Interviewer: The target is 3-hydroxyacyl-CoA dehydrogenase from Protostomia, with this sequence: MIFSDTPGFIVNRLLVPYLLEAVRMIERGDATAEDIDTAMKLGAGYPMGPIELLDYVGLDTSKYIVDGWKKRYPNEPSFKTSELLNKIVSEGKLGKKTGAGFYNYKK

The starting minibinder is: SLTPEEQIDRLAEKLMALMSPEEARKFRKVVEIAKREFRRGIMILEEVKFHLRAVAALKFIPPDKQ

Predicted complex (target, then binder):
């Protein structure tokens, strides 16, 4: 397999779509952020659930990456962005570094 | 202003400060691979930053220190 035409190499290529699908689950009303994170930590053994991870790495960084991937590969369903993510970023809630993202970190 | 590789190094130092010496040594190898992929044009700077934070959070930094 050649990776010259695939974004994010290996880790990001797999992780970014996984994180974005977790956001889309919230957006659809399938589950809450807390339930998703708890389920992944308890069920799959993640040390940090996907929504916690997004707040940790930064919602602005995550949106920038996804927007770039969607532009390069407009027909890839796994790169579909989320209006929920866009809204939270537009409110200046960029994650733990700003004190709020999907969760509230006080202050 | 910091060059891209200086930005990567600064982020790596901040993340490694939350690790044991042994895990920091292992994480340094992750950083060197990421810098190589950046120099090759495989990842852009923001993807490297995302990658390093995600790997550190998922593998190296204890949950109670995050």
């Amino acid at each position: 397999m050649i990776f010259s035409d695939t974004p994010g190499f290996i880790v990001n290529r797999l992780l970014v779509p996984y994180l974005l699908e977790a956001v889309r689950m919230i957006e659809r009303g399938d589950a809450t952020a807390e339930d998703i994170d708890t389920a992944m930590k308890l069920g799959a053994g993640y040390p940090m659930g996907p929504i916690e991870l997004l707040d940790y790495v930064g919602l602005d960084t995550s949106k920038y990456i996804v927007d770039g991937w969607k532009k390069r590969y407009p027909n890839e369903p796994s790169f579909k962005t989320s209006e929920l993510l866009n809204k939270i970023v537009s409110e200046g809630k960029l994650g733990k570094k700003t004190g709020a993202g999907f969760y509230n970190y006080k202050k | 202003s910091l060059t891209p590789e200086e930005q990567i190094d600064r982020l790596a130092e901040k993340l490694m400060a939350l690790m044991s010496p042994e895990e920091a040594r292992k994480f340094r190898k992750v950083v060197e691979i990421a810098k190589r992929e950046f120099r090759r044009g495989i990842m852009i700077l923001e993807e490297v930053k995302f990658h390093l934070r995600a790997v550190a959070a998922l593998k190296f930094i204890p949950p109670d220190k995050q």

Every structure here comes from a model, and every effect on binding is predicted from those structures rather than measured.

The first mutant changes the binder with E46Q, E47Q and L58A. What happens?

Designer: E46 lies against target Y64, and L58 against target L15, P47 and L53. E47 touches target I65 and hydrogen-bonds to W69 and, through its backbone, N12. Predicted binding is far weaker, so the starting design stays. The model cannot place the mutant reliably, and the cause could be the lost charges, the lost leucine bulk or both.

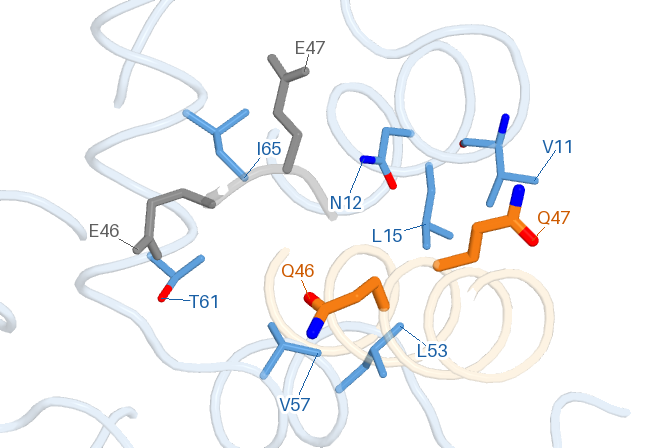
Binder changes E46Q and E47Q, overlaid on the earlier pose near target N12, T61 and I65, with old side chains gray, new ones orange and target residues blue. The close-ups each come from a single predicted structure, whose polar contacts are dashed; the discussion ignores those that don't recur across predictions.

Interviewer: What about H51Y?

Designer: The histidine rests on target V11. Predicted binding is about the same, and the change is not kept. Tyrosine also rests on V11, so the two rings probably do a similar job.

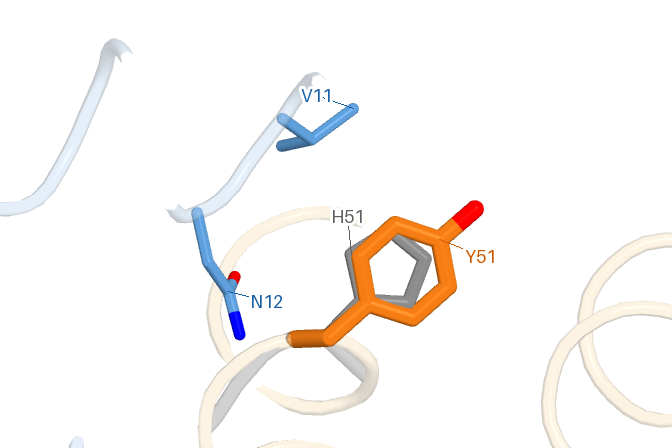
Binder change H51Y beside target V11 and N12.

Interviewer: And H51Y together with R53K and A54S?

Designer: Besides H51 on target V11, R53 touches target V57 and A54 touches target L53. This mutant is more likely to bind, by the model, and becomes the best design so far. K53 adds contact with target Y56 and a hydrogen bond to the backbone of target V57, while S54 only grazes the surface. Since H51Y alone is neutral, the gain probably needs at least one of the other changes, perhaps through that new bond.

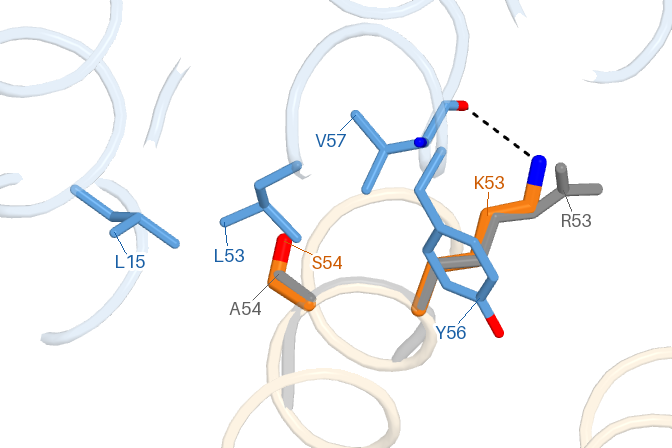
Binder changes R53K and A54S near target L15, L53, Y56 and V57.

Interviewer: From there, what do E46M, K53R and S54A do?

Designer: They replace the glutamate on target Y64 and undo the changes beside target L53, Y56 and V57. Together they are expected to hurt, and are dropped. M46 reaches target T61 and I65 as well as Y64, but R53 lacks lysine's hydrogen bond and its contact with target Y56. The reversals may explain the loss, though methionine could contribute.

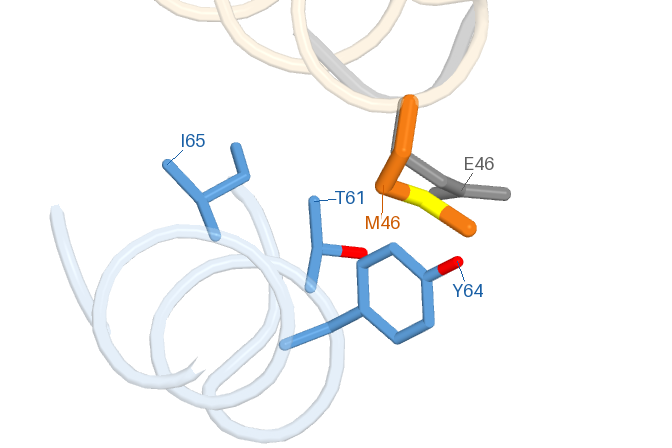
Binder change E46M with target T61, Y64 and I65.

Interviewer: How about E47I with Q66M?

Designer: E47 bonds to target N12 and W69 and touches I65. Q66, at the binder's tail, meets target M48, Y56 and K96. Predicted binding is much weaker. M66 preserves the tail's contacts, whereas I47 keeps target I65 but loses both hydrogen bonds, making position 47 the likelier cause.

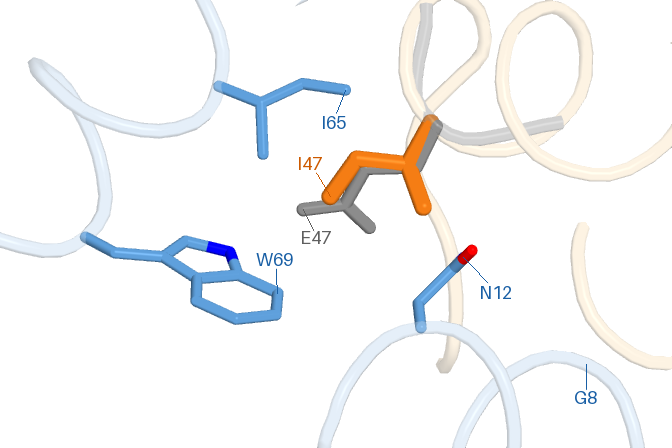
Binder change E47I among target G8, N12, I65 and W69.

Interviewer: What comes of I42V and A57S?

Designer: I42, in a binder loop, sits on target F9, and A57, in the third helix, sits on target M48 and Y56. By the model, this mutant is less likely to bind. Both new residues keep the same partners, so the contacts do not explain why.

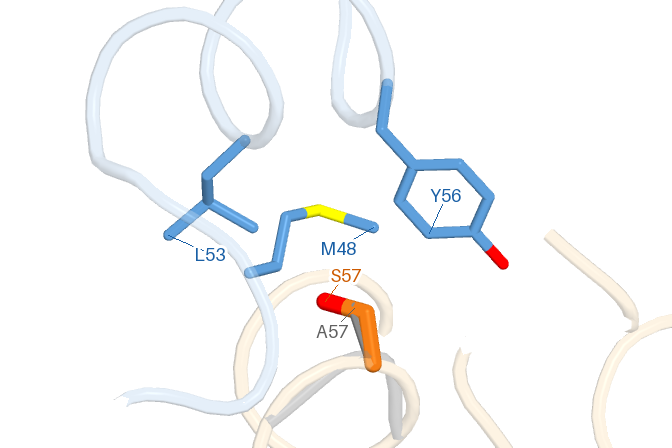
Binder change A57S near target M48, L53 and Y56.

Interviewer: And L58Y alone?

Designer: The leucine nestles against target L15, P47 and L53. Swapping it is expected to hurt. Tyrosine keeps those partners and even adds target Y46, so touching more is not enough. Its rigid ring or polar hydroxyl may suit this largely nonpolar patch less well.

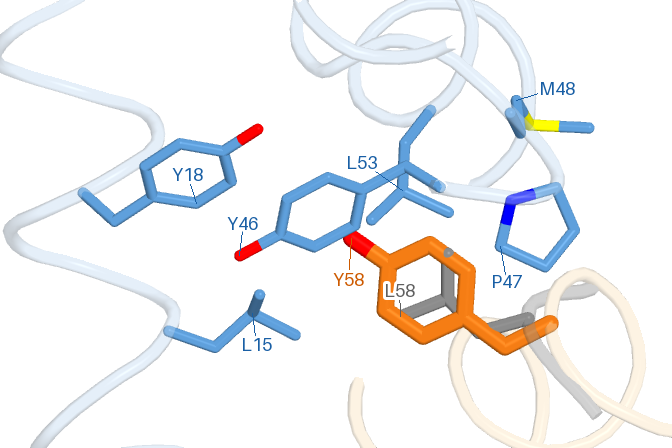
Binder change L58Y among target L15, Y46, P47 and L53.

Interviewer: What does I42E do?

Designer: It replaces the isoleucine on target F9. Predicted binding hardly moves, and isoleucine stays. Glutamate only brushes target G8 and F9, but binder I33 now meets that phenylalanine, which may compensate.

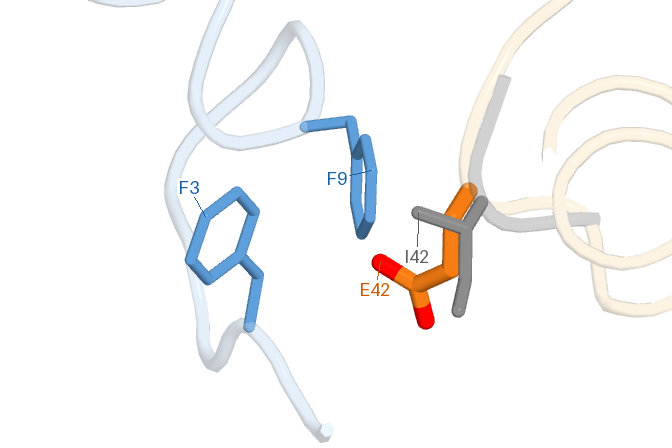
Binder change I42E beside target F3 and F9.

Interviewer: How do F50Q and A57I fare?

Designer: F50 is surrounded by target N12, V16, L19, V57, T61, S62 and I65, while A57 meets target M48 and Y56. The mutant is far less likely to bind, by the model. Q50 hydrogen-bonds to target S62 but gives up contacts including V16 and L19, and I57 adds target L53. Putting a polar amide in a mostly hydrophobic pocket is a plausible cost, though neither change is isolated.

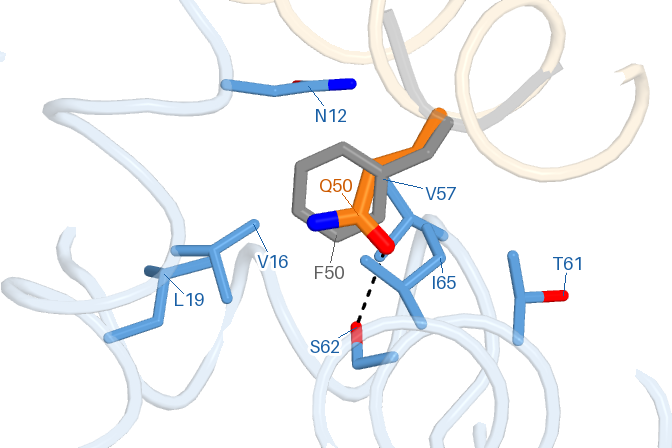
Binder change F50Q among target V16, L19, V57, S62 and I65.

Interviewer: What about I33R with F50L?

Designer: I33, in the second helix, has no steady partner, and F50 occupies that same pocket. Predicted binding is stronger, making this the best design so far. R33 just skims target F9, and L50 touches target V16, V57 and I65. Binder I44 and E46 gain contacts with target Y64 and I65 respectively, while binder L58 loses target L15. A smaller, still hydrophobic residue may let its neighbours settle, but the credit belongs to the pair.

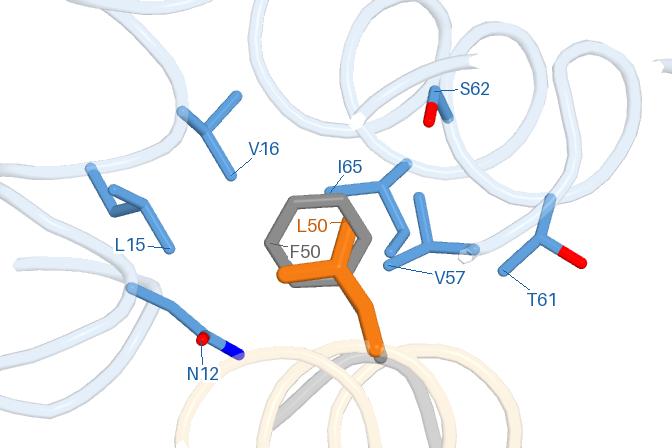
Binder change F50L among target V16, V57, T61 and I65.

Interviewer: And A57R on that design?

Designer: Alanine touches target M48 and Y56. The change is expected to help and is carried forward. Arginine also reaches target L53, probably using the nonpolar stretch of its side chain. Farther away, binder E37 gains hydrogen bonds to the backbone of target G8 and F9, while binder L50, L58 and Q66 give up some contact, so a wider shift may contribute.

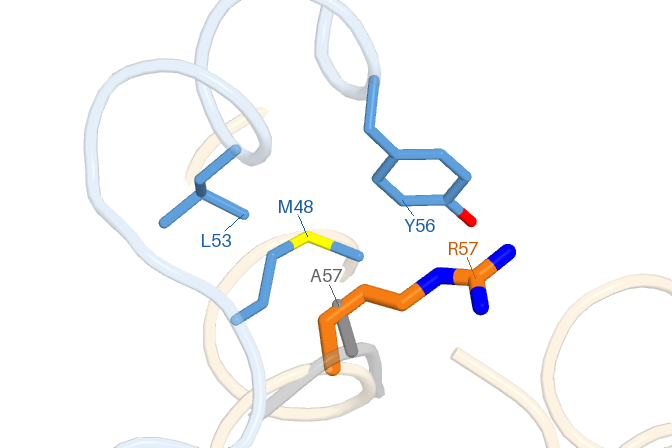
Binder change A57R beside target M48, L53 and Y56.

Interviewer: What happens with R25A and E46M?

Designer: R25 makes no lasting contact, while E46 now lies against target Y64 and I65. Predicted binding is far weaker, and no reliable bound arrangement emerges. Every mutant that replaces E46 has fared worse, which suggests the glutamate matters, but other changes always accompany it.

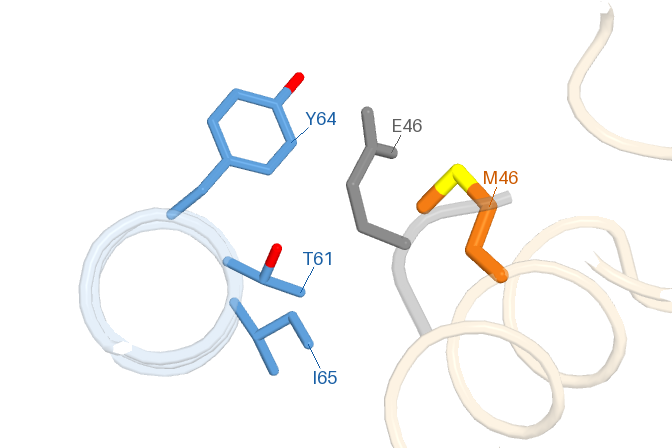
Binder change E46M, overlaid on the earlier pose near target T61, Y64 and I65.

Interviewer: How about R36E and R57V?

Designer: R36 has no regular partner, and R57 spans target M48, L53 and Y56. The model makes this mutant more likely to bind, and it becomes the best design so far. The new valine keeps target M48 and Y56. Binder L50 regains target V16 and binder Q66 its bond to target K96, although binder R40 loses a salt bridge with target D5. Compact hydrophobic bulk may suit position 57, or E36 may act indirectly through charge, since it makes no steady contact.

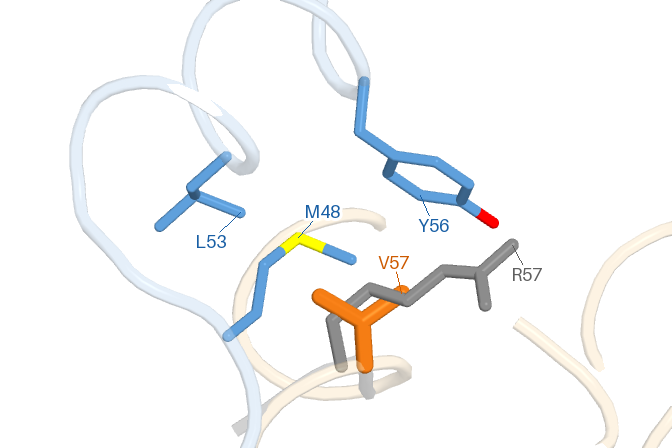
Binder change R57V beside target M48, L53 and Y56.

Interviewer: What do E37Q, Y51F and L58M do together?

Designer: E37 touches target T6 and bonds to the backbone of G8 and F9. Y51 rests on target G8 and V11, and L58 on target L53. The combination is expected to hurt. Q37 loses the bonds, F51 keeps only target V11, and M58 shifts to target Y46, P47 and M48. Any of these could be responsible.

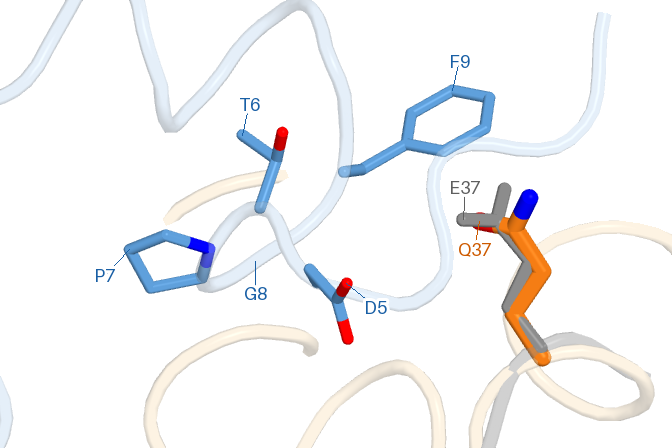
Binder change E37Q near target T6, G8 and F9.

Interviewer: And E37I with Y51K?

Designer: These replace the same bonded glutamate and the ring on target G8 and V11. By the model, binding is much less likely. There is no dependable structure to inspect, but isoleucine cannot make side-chain hydrogen bonds, and lysine would put a charge beside a nonpolar surface. Either might be costly.

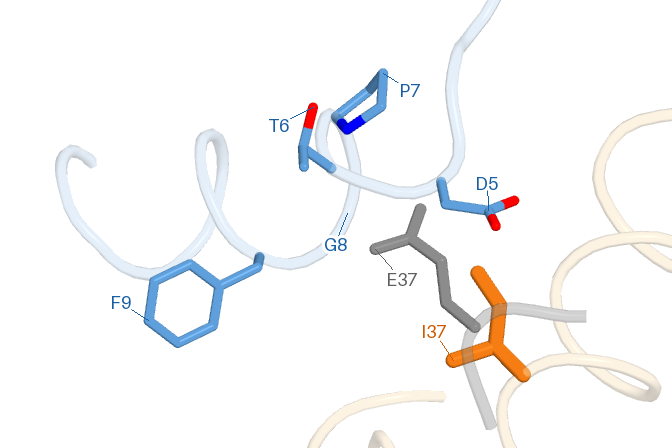
Binder change E37I, overlaid on the earlier pose near target T6, G8 and F9.

Interviewer: What about R40A and E47A?

Designer: R40 bonds to the backbone of target D5. E47 lies against target I65 and W69, with bonds to W69 and N12. Predicted binding is far weaker, and the mutant's placement is uncertain. Alanine cannot replace either side chain's hydrogen bonding, and the result fits the other losses involving E47.

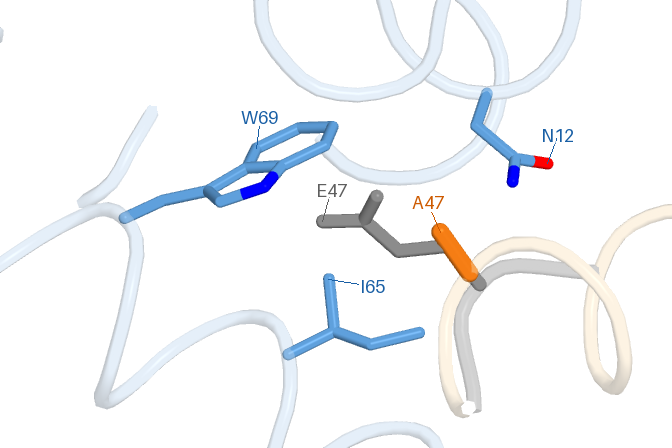
Binder change E47A near target N12, I65 and W69.

Interviewer: How does E37Q fare alongside I44Y?

Designer: E37 holds the backbone of target G8 and F9, and the loop residue I44 leans on target Y64. This pair is expected to hurt. Here Q37 keeps the bonds, while Y44 leaves target Y64 and hydrogen-bonds to target R72. Binder S54 also loses target L53. The cost may lie in lost packing, or in a neutral amide accepting hydrogen bonds less strongly than glutamate.

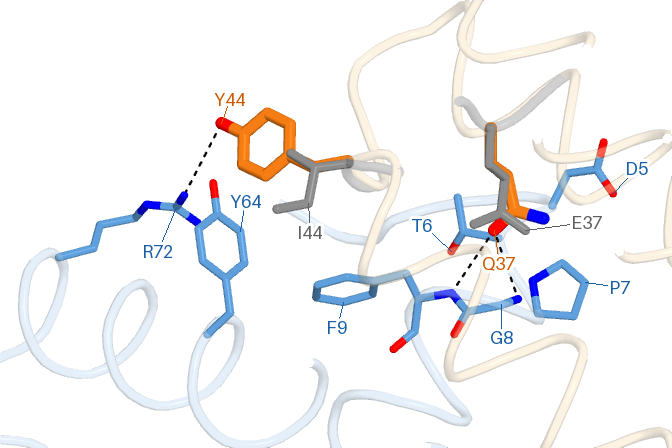
Binder changes E37Q and I44Y with target G8, F9, Y64 and R72.

Interviewer: And I44V?

Designer: It shortens the side chain resting on target Y64. Predicted binding is essentially unchanged, so I44 stays. Valine makes no steady contact, which suggests this particular one contributes little.

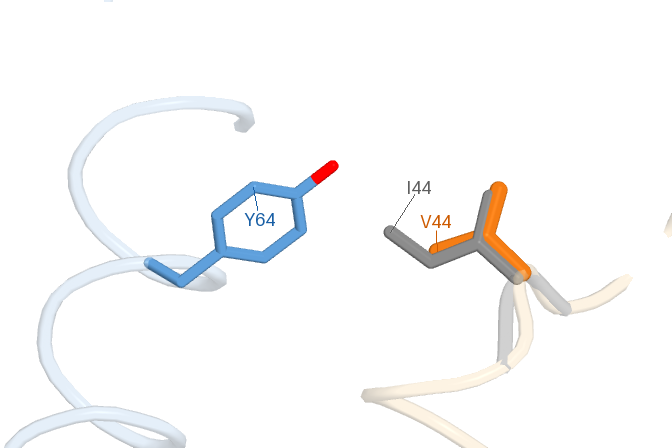
Binder change I44V beside target Y64.

Interviewer: Which design is best overall?

Designer: The one carrying I33R, R36E, F50L, H51Y, R53K, A54S and A57V. Its predicted binding is far stronger than the starting design's, and its interface is modelled with confidence.

Its sequence is: SLTPEEQIDRLAEKLMALMSPEEARKFRKVVERAKEEFRRGIMILEEVKLYLKSVAVLKFIPPDKQ

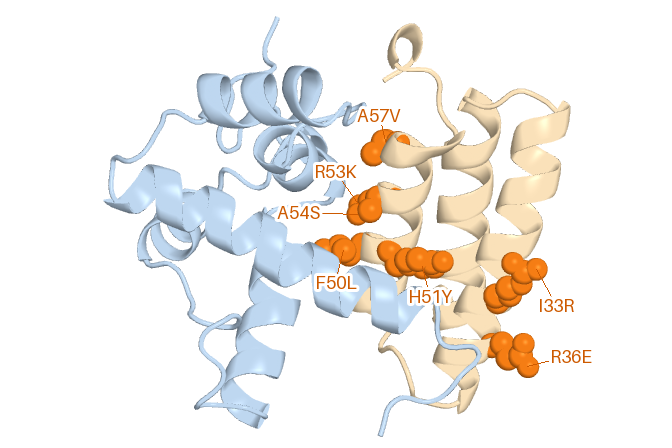
The whole final complex, with the target pale blue, the binder pale orange and side chains that differ from the start as orange spheres.

Interviewer: What does this target want from a binder?

Designer: The predictions favor moderately sized hydrophobic side chains along the binder's third helix: leucine at 50 against target V16, V57 and I65, valine at 57 against target M48 and Y56, and leucine at 58 against target L53. Arginine also improves on alanine at 57. At 51, either histidine or tyrosine serves to cover target V11.

Around that core, they favor hydrogen bonds: binder E37 to the backbone of target G8 and F9, binder R40 to that of target D5, binder K53 to that of target V57, and binder E46 and E47 to target T61 and W69 respectively. The evidence for these comes from combined changes, so each one's share is uncertain. Binder loop positions 42 and 44 tolerate some variation.

The predictions argue against tyrosine at binder position 58 and, less directly, against glutamine at 50, lysine at 51 and replacing the glutamates at 37, 46 and 47.